The target is a DUF4440 domain-containing protein from Bacillaceae: MDTDFAVLQNTFKKLEECLLQPEIRKSAEELDQLLADDFLEITSTGKRKDKRDCMDGLDIPEMKLSHFSIRILGEGIVQTIYTIQIFERKTLRSSIWRFDGLRWQMIFHQGTVAE

The starting binder is a nanobody (VHH) of 121 residues: DVQLVESGGGLVQAGGSLRLSCAASGFTLRYYIMYWGRQAPGKGREWVSDISPSGSLTYYASSVKGRFTISRDNAKNTLYLQMNNLKPEDTALYYCVKLNVPRPGVSGSVWGQGTQVTVSS

The two are predicted to dock like this:
Amino acid sequence: MDTDFAVLQNTFKKLEECLLQPEIRKSAEELDQLLADDFLEITSTGKRKDKRDCMDGLDIPEMKLSHFSIRILGEGIVQTIYTIQIFERKTLRSSIWRFDGLRWQMIFHQGTVAE
Amino acid sequence: DVQLVESGGGLVQAGGSLRLSCAASGFTLRYYIMYWGRQAPGKGREWVSDISPSGSLTYYASSVKGRFTISRDNAKNTLYLQMNNLKPEDTALYYCVKLNVPRPGVSGSVWGQGTQVTVSS
Repeated sequence: MDTDFAVLQNTFKKLEECLLQPEIRKSAEELDQLLADDFLEITSTGKRKDKRDCMDGLDIPEMKLSHFSIRILGEGIVQTIYTIQIFERKTLRSSIWRFDGLRWQMIFHQGTVAE
Repeated sequence: DVQLVESGGGLVQAGGSLRLSCAASGFTLRYYIMYWGRQAPGKGREWVSDISPSGSLTYYASSVKGRFTISRDNAKNTLYLQMNNLKPEDTALYYCVKLNVPRPGVSGSVWGQGTQVTVSS
């Protein structure tokens, strides 16, 4: 039981890490697979972005992910919570992933500057 | 109905190689992180390797890193494990694994029947 939860948590950590890879972030095909059509992001600088904004390409910062955890919010609904370190700046991040019967896609992401 | 069928196991001398295959049916492999696990005699199940949906990210247990390579052919709905420089401690029943859709308080996985790998010294 706990082993299955740990495997599930690692699965979502790897999905988040896919979106951190430069080659993935520049690929419209890969982004289309990972982001839902109704995807919404609130950036750590306070801007709202949708899937279309992300499909034009994403900036590629050097990112280090840590303190990863998940919460199962409902059937086929998982929230990720983690920290991203970029140089000396920390941000706290959360995403919501939805299973649509065929695949997992991110529907929401928010970053917040941590001090 | 989800099915995972492993093949390619066998008896091999230490230092040898084997390539395992996992044929998936009842779901589209492309959308899932997939992994290989193993169970040695008298031991619990052990994670071996996993691979992202596109195949671009791969991860390995420290005991197999540098010797095993996970890959996938999404067009054929098939997962692979190339095992090189095999050691007697690699002897195990090898499984491919898919996670079930989670619910609060409930998570789980689907394992195939496995394919036996036996490495003689």

Residues are numbered sequentially along each chain, not by an antibody scheme. The site combines a helical face of the target, carrying Asp4, Val7, Leu8, Thr11, Lys14 and Leu15, with strands and loops bearing Ile72, Phe99 and Trp104. The binder's CDR2 loop lies around target Lys14, CDR1 spans the helix and target Phe99, and CDR3 reaches from the start of the helix toward target Ile72. All structures and binding outcomes here are computed, not measured. Each mutant is made from the best design so far, called the working design, and compared with it.

The first mutant changes tyrosine 59 to aspartate in CDR2, and its predicted interface is better than that of the starting design. The tyrosine rests against target Lys14, whereas the aspartate forms a salt bridge with it. A complementary charge appears to suit this lysine better than an aromatic ring, and the mutation is kept.

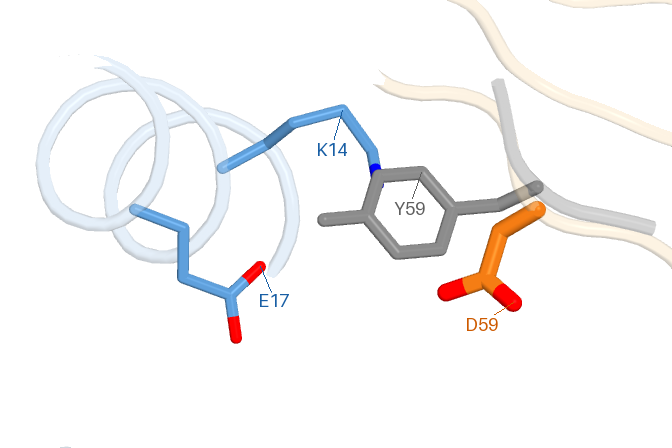
Tyrosine 59 to aspartate beside target Lys14 and Glu17, with the old side chain gray, the new one orange and target residues blue. In every panel, a dashed line is a polar contact in that particular model; the discussion ignores those that don't recur across predictions.

Changing serine 52 to aspartate in CDR2 together with serine 107 to isoleucine in CDR3 is predicted to favor binding. Binder Asp52 keeps the contact with target Lys14 and adds Cys18. At position 107, where serine only grazes the target, isoleucine lies against its Asp4, Phe5, Leu8 and Ile72. Covering this largely hydrophobic patch is a plausible gain, although neither mutation is tested alone. Both are carried forward.

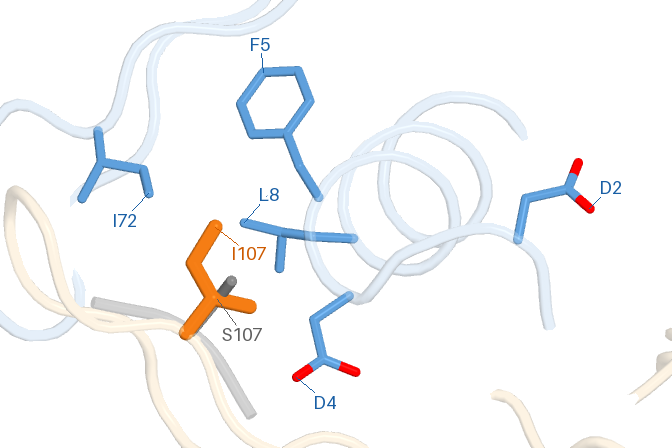
Serine 107 to isoleucine, with target Asp2, Asp4, Phe5, Leu8 and Ile72.

Mutating glycine 55 to arginine in CDR2 improves predicted binding. Glycine has no lasting contact, but arginine lays its long side chain against target Leu15, Cys18 and Leu34 and forms a salt bridge with Glu30. The binder also shifts: its Arg30 gives up a bridge to that same glutamate, its Tyr35 gains a hydrogen bond to target Asp4, and its framework Trp47 meets target Val7. Arg55 joins the working design.

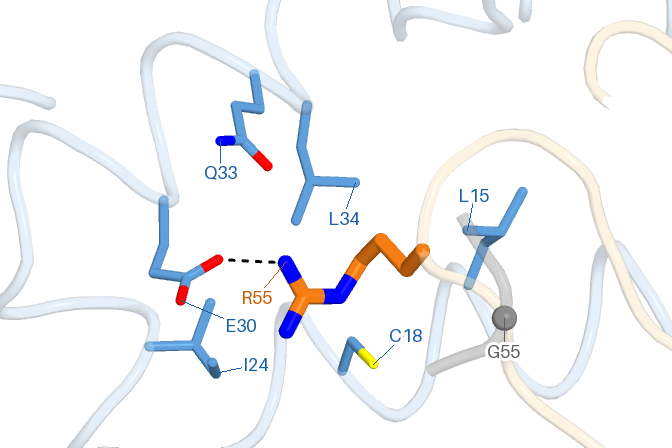
Glycine 55 to arginine near target Leu15, Cys18, Glu30 and Leu34, with the old binder laid onto the new pose.

Returning aspartate 59 to tyrosine gives a modelled interface far worse than that of the working design. Both side chains touch target Lys14, but tyrosine lacks the hydrogen bond that aspartate now makes to target Asn10. The preference for aspartate thus survives the shift in pose, and Asp59 stays.

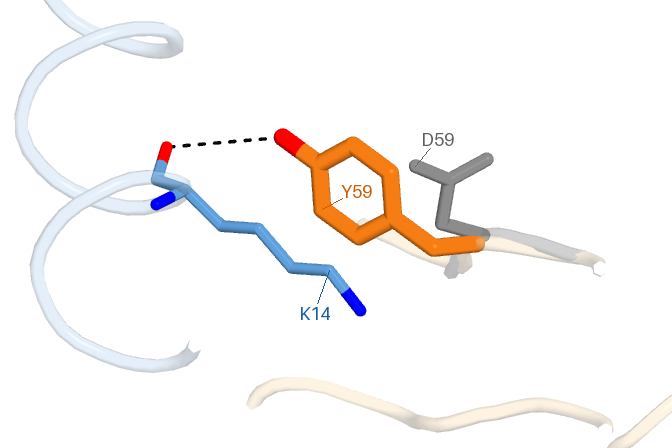
Aspartate 59 to tyrosine beside target Lys14, with the old binder laid onto the new pose.

In CDR1, tyrosine 35 to valine is expected to disfavor binding. The tyrosine contacts target Thr3 and Val7 and hydrogen-bonds to Asp4, while valine only brushes Val7. Binder Leu99 also loses touch with target Asp4. Valine is probably too short for this position, and it has no hydroxyl to offer.

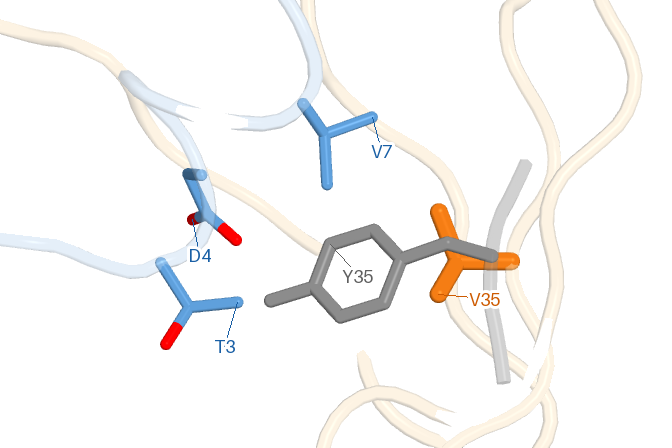
Tyrosine 35 to valine, with target Thr3, Asp4 and Val7.

Tyrosine 31 to asparagine in CDR1, combined with serine 54 to valine in CDR2, improves computed binding. Position 31 touches target Leu102 before and after. Position 54 trades a hydrogen bond to the backbone of target Trp104 for nonpolar contact with Leu15 and Trp104, and its own backbone bonds to target Gln33. That packing may explain the gain, but the credit belongs to the pair, and both enter the working design.

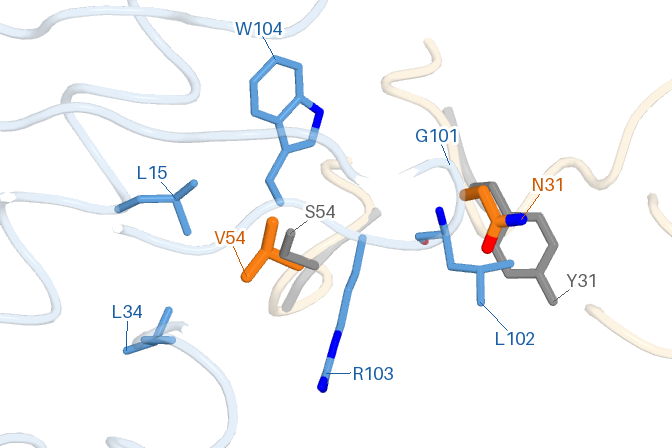
Serine 54 to valine and tyrosine 31 to asparagine, with target Leu15, Leu34, Leu102 and Trp104.

With aspartate 59 changed to glutamate, the predicted interface is about equal to that of the working design. The longer acid forms a salt bridge with target Lys14 in place of the hydrogen bond to Asn10. Either carboxylate seems to serve here, and the aspartate is retained.

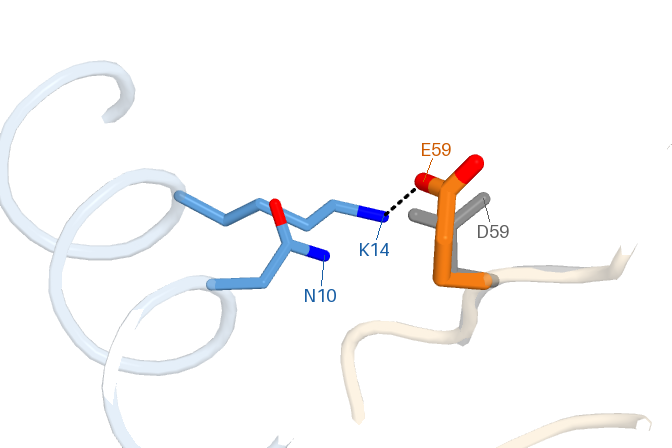
Aspartate 59 to glutamate, with target Asn10 and Lys14.

Tyrosine 35 to glycine strongly disfavors binding in the prediction. The mutant cannot be placed reliably on the target, so its contacts are unknown. Taken with the valine mutant, it suggests that the binder depends on the tyrosine's reach to target Thr3, Asp4 and Val7, though glycine might also loosen the nanobody's own fold.

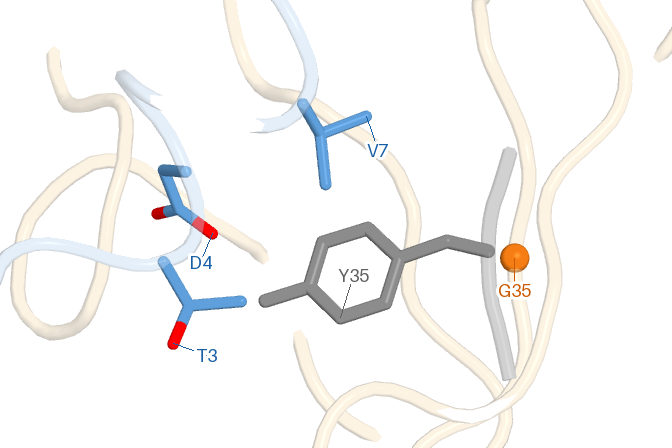
Tyrosine 35 to glycine near target Thr3, Asp4 and Val7, with the mutant laid onto the earlier design's pose.

Together, tyrosine 32 to tryptophan in CDR1 and aspartate 52 to threonine in CDR2 have essentially no effect on predicted binding. Either ring at position 32 lies against target Phe99. The threonine gains packing with target Thr11 and Lys14, but binder Val54 and Arg55 lose some of their contacts. Gains and losses may cancel, and neither mutation is kept.

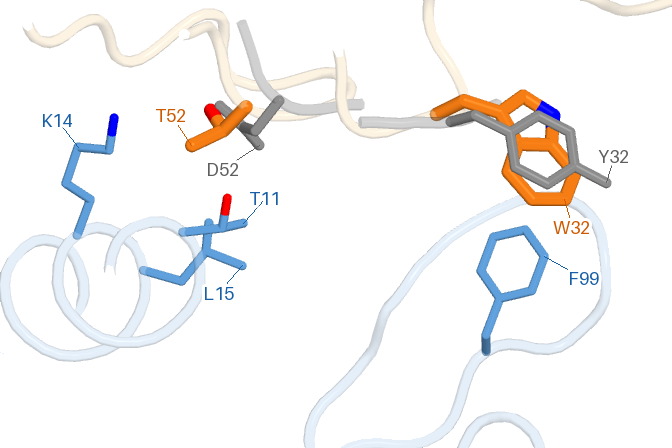
Aspartate 52 to threonine and tyrosine 32 to tryptophan, with target Thr11, Lys14, Leu15 and Phe99.

For valine 54 to threonine in CDR2 with leucine 99 to asparagine in CDR3, the computed interface is worse than that of the working design. The threonine still touches target Leu15 and hydrogen-bonds to the backbone of Trp104. The asparagine replaces leucine's packing against target Asp4, Val7 and Leu8 with a bond to the Asp4 backbone. Both mutations bring polar groups to largely nonpolar surfaces, so either could be responsible.

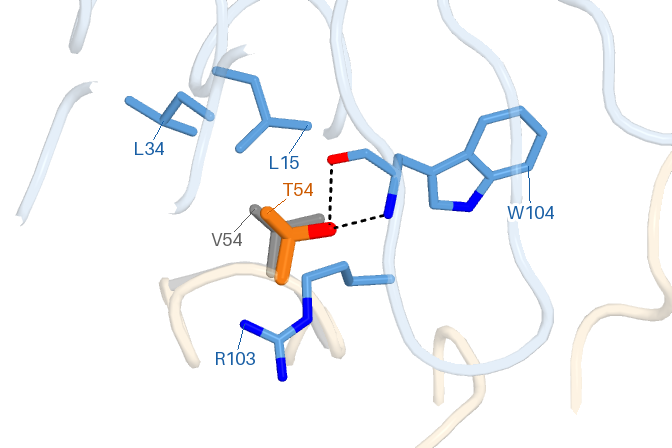
Valine 54 to threonine, with target Leu15, Leu34, Arg103 and Trp104.

Reverting arginine 55 to glycine is predicted to disfavor binding. The salt bridge to target Glu30 disappears along with the contacts to Leu15 and Leu34, and binder Asn31, Tyr32 and Asp50 lose interactions too. This supports the inference that arginine contributes through both its charged tip and its aliphatic stem.

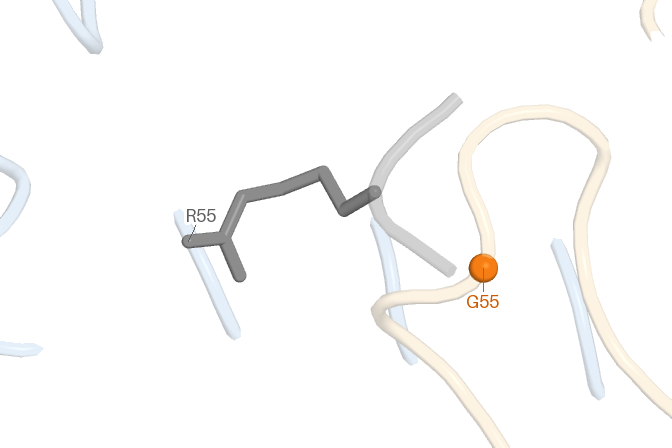
Arginine 55 to glycine, with the old binder laid onto the new pose and no target residue near enough to draw.

Proline 53 to lysine in CDR2 weakens modelled binding. The proline only skims target Trp104, whereas the lysine lies against target Arg103, bringing two positive charges together. Neighboring binder residues Val54 and Arg55 also lose contacts. Repulsion is a likely cause, and the mutant is set aside.

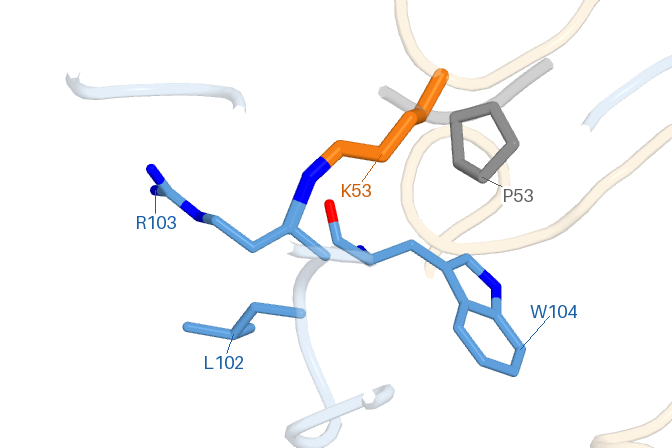
Proline 53 to lysine, with target Leu102, Arg103 and Trp104.

Changing proline 53 to glycine gives a predicted interface on a par with that of the working design. Glycine makes no persistent contact, and binder Val54 loses its backbone bond to target Gln33. The proline stays, but its ring appears dispensable, which points to the added side chain as the problem in the lysine mutant.

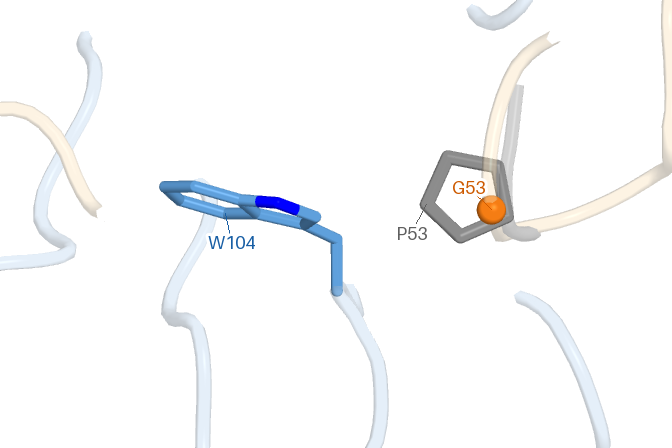
Proline 53 to glycine, with target Trp104.

In CDR3, glycine 108 to asparagine has a neutral influence on computed binding. Both residues make only glancing contact with target Asp4, so the amide finds no new partner. Binder Leu99 and Ile107 lose some packing without evident cost, and the working design is unchanged.

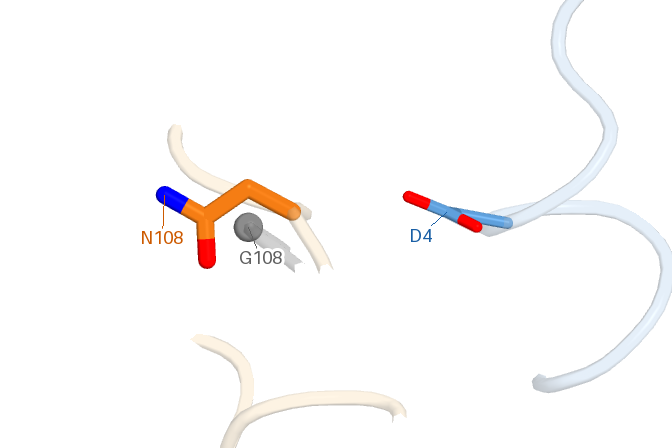
Glycine 108 to asparagine, with target Asp4.

Proline 104 to alanine with serine 109 to asparagine, both in CDR3, greatly weakens predicted binding. Alanine loses the proline's contacts with target Ile72 and Gly74, while asparagine engages target Asp4 more extensively than serine does. The pose shifts, and binder Asn31, Tyr32 and Ile33 lose their contacts. The proline may both pack and brace the loop, but the paired mutations leave the cause unresolved.

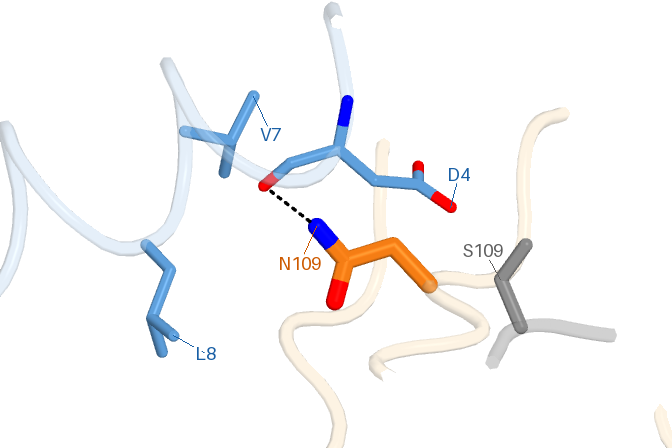
Serine 109 to asparagine, with target Asp4, Val7 and Leu8.

For aspartate 50 to arginine in CDR2, the modelled interface is about as good as that of the working design. The salt bridge to target Lys14 is lost, but arginine keeps the contact with target Val7, adds Thr11 and hydrogen-bonds to Asn10. These contacts, with new ones from binder framework residues Arg45 and Trp47, may offset the charge reversal. The aspartate remains.

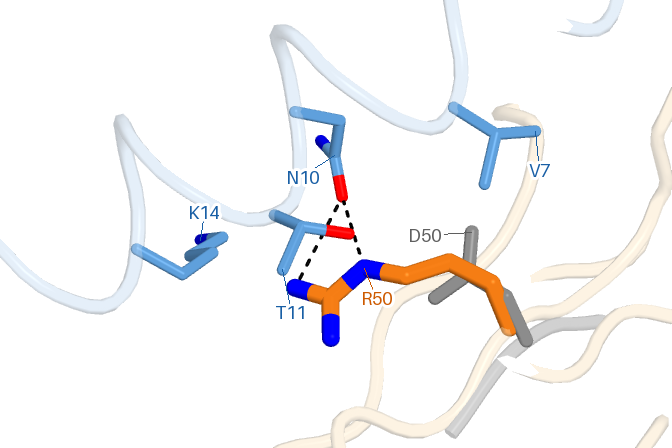
Aspartate 50 to arginine, with target Val7, Asn10, Thr11 and Lys14.

Isoleucine 33 to phenylalanine in CDR1 is expected to be neutral for binding. Isoleucine touches target Thr11, and the ring additionally reaches Leu8, Phe12 and Trp104. However, binder Leu99 loses its own contact with target Leu8, so the larger residue may partly redistribute the packing. It is not adopted.

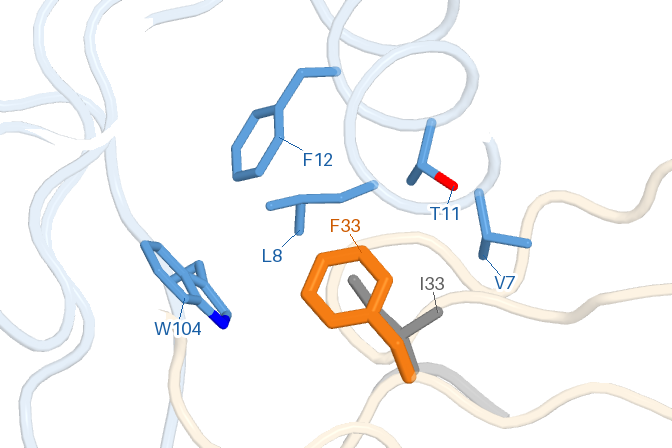
Isoleucine 33 to phenylalanine, with target Val7, Leu8, Thr11, Phe12 and Trp104.

Tyrosine 32 to isoleucine weakens computed binding. The tyrosine rests against target Phe99, whereas isoleucine finds no stable partner. Since tryptophan preserves this contact in an earlier mutant, an aromatic ring probably supplies a reach and shape that the shorter, branched side chain cannot.

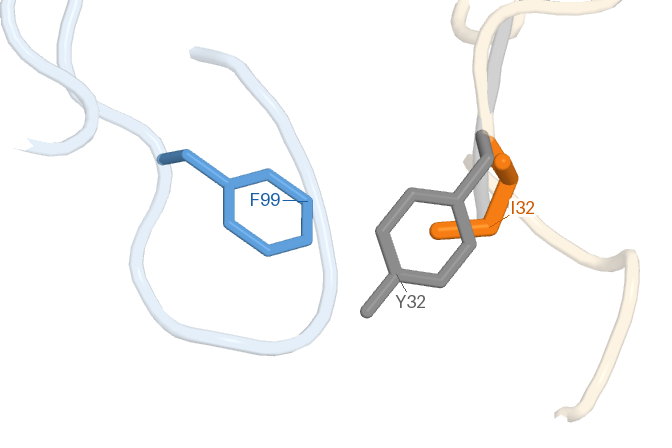
Tyrosine 32 to isoleucine, with target Phe99.

With isoleucine 33 changed to valine and serine 109 to arginine, the predicted interface roughly matches that of the working design. Valine scarcely reaches target Thr11, while arginine turns the hydrogen bond to target Asp4 into a salt bridge. The effects may balance, or both may be small. Neither mutation is carried forward.

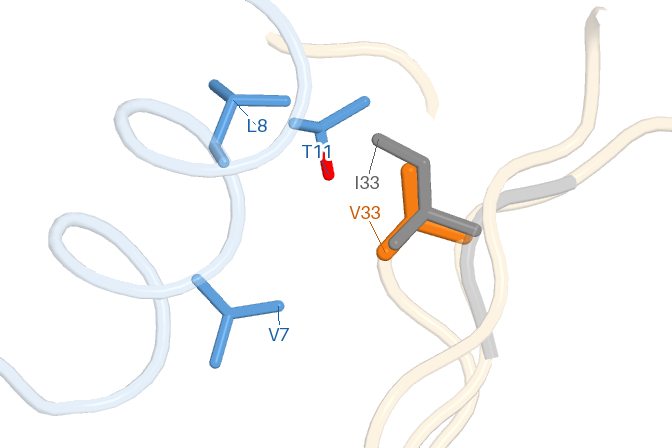
Isoleucine 33 to valine, with target Val7, Leu8 and Thr11.

The best design overall is the working design, carrying Asn31, Asp52, Val54, Arg55, Asp59 and Ile107: DVQLVESGGGLVQAGGSLRLSCAASGFTLRNYIMYWGRQAPGKGREWVSDIDPVRSLTDYASSVKGRFTISRDNAKNTLYLQMNNLKPEDTALYYCVKLNVPRPGVIGSVWGQGTQVTVSS

Its predicted binding is far better than that of the starting nanobody, and its interface is modelled with confidence.

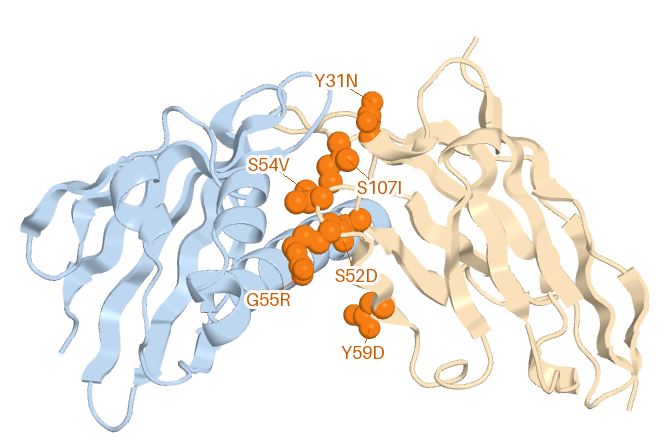
The whole final complex, with the target pale blue, the binder pale orange and side chains that differ from the start as orange spheres.

Against this target, the predictions favor hydrophobic packing bordered by well-matched polar groups. The clearest preferences on the binder are tyrosine at 35 to reach target Thr3, Asp4 and Val7, an acid at 59 beside target Asn10 and Lys14, arginine at 55 to cross target Leu15 and Leu34 toward Glu30, and an aromatic ring at 32 against target Phe99. Paired mutations give less certain support to nonpolar residues elsewhere on the binder: Val54 by target Leu15 and Trp104, Leu99 and Ile107 around target Leu8, and Pro104 on target Ile72.

Binder positions 33, 50 and 108 tolerate the replacements tried, and extra contacts at 33 and 50 bring no predicted gain. The changes to avoid are a small residue at 35, tyrosine at 59, glycine at 55, isoleucine at 32, a positive charge at 53 near target Arg103, and the pairings of Thr54 with Asn99 and of Ala104 with Asn109.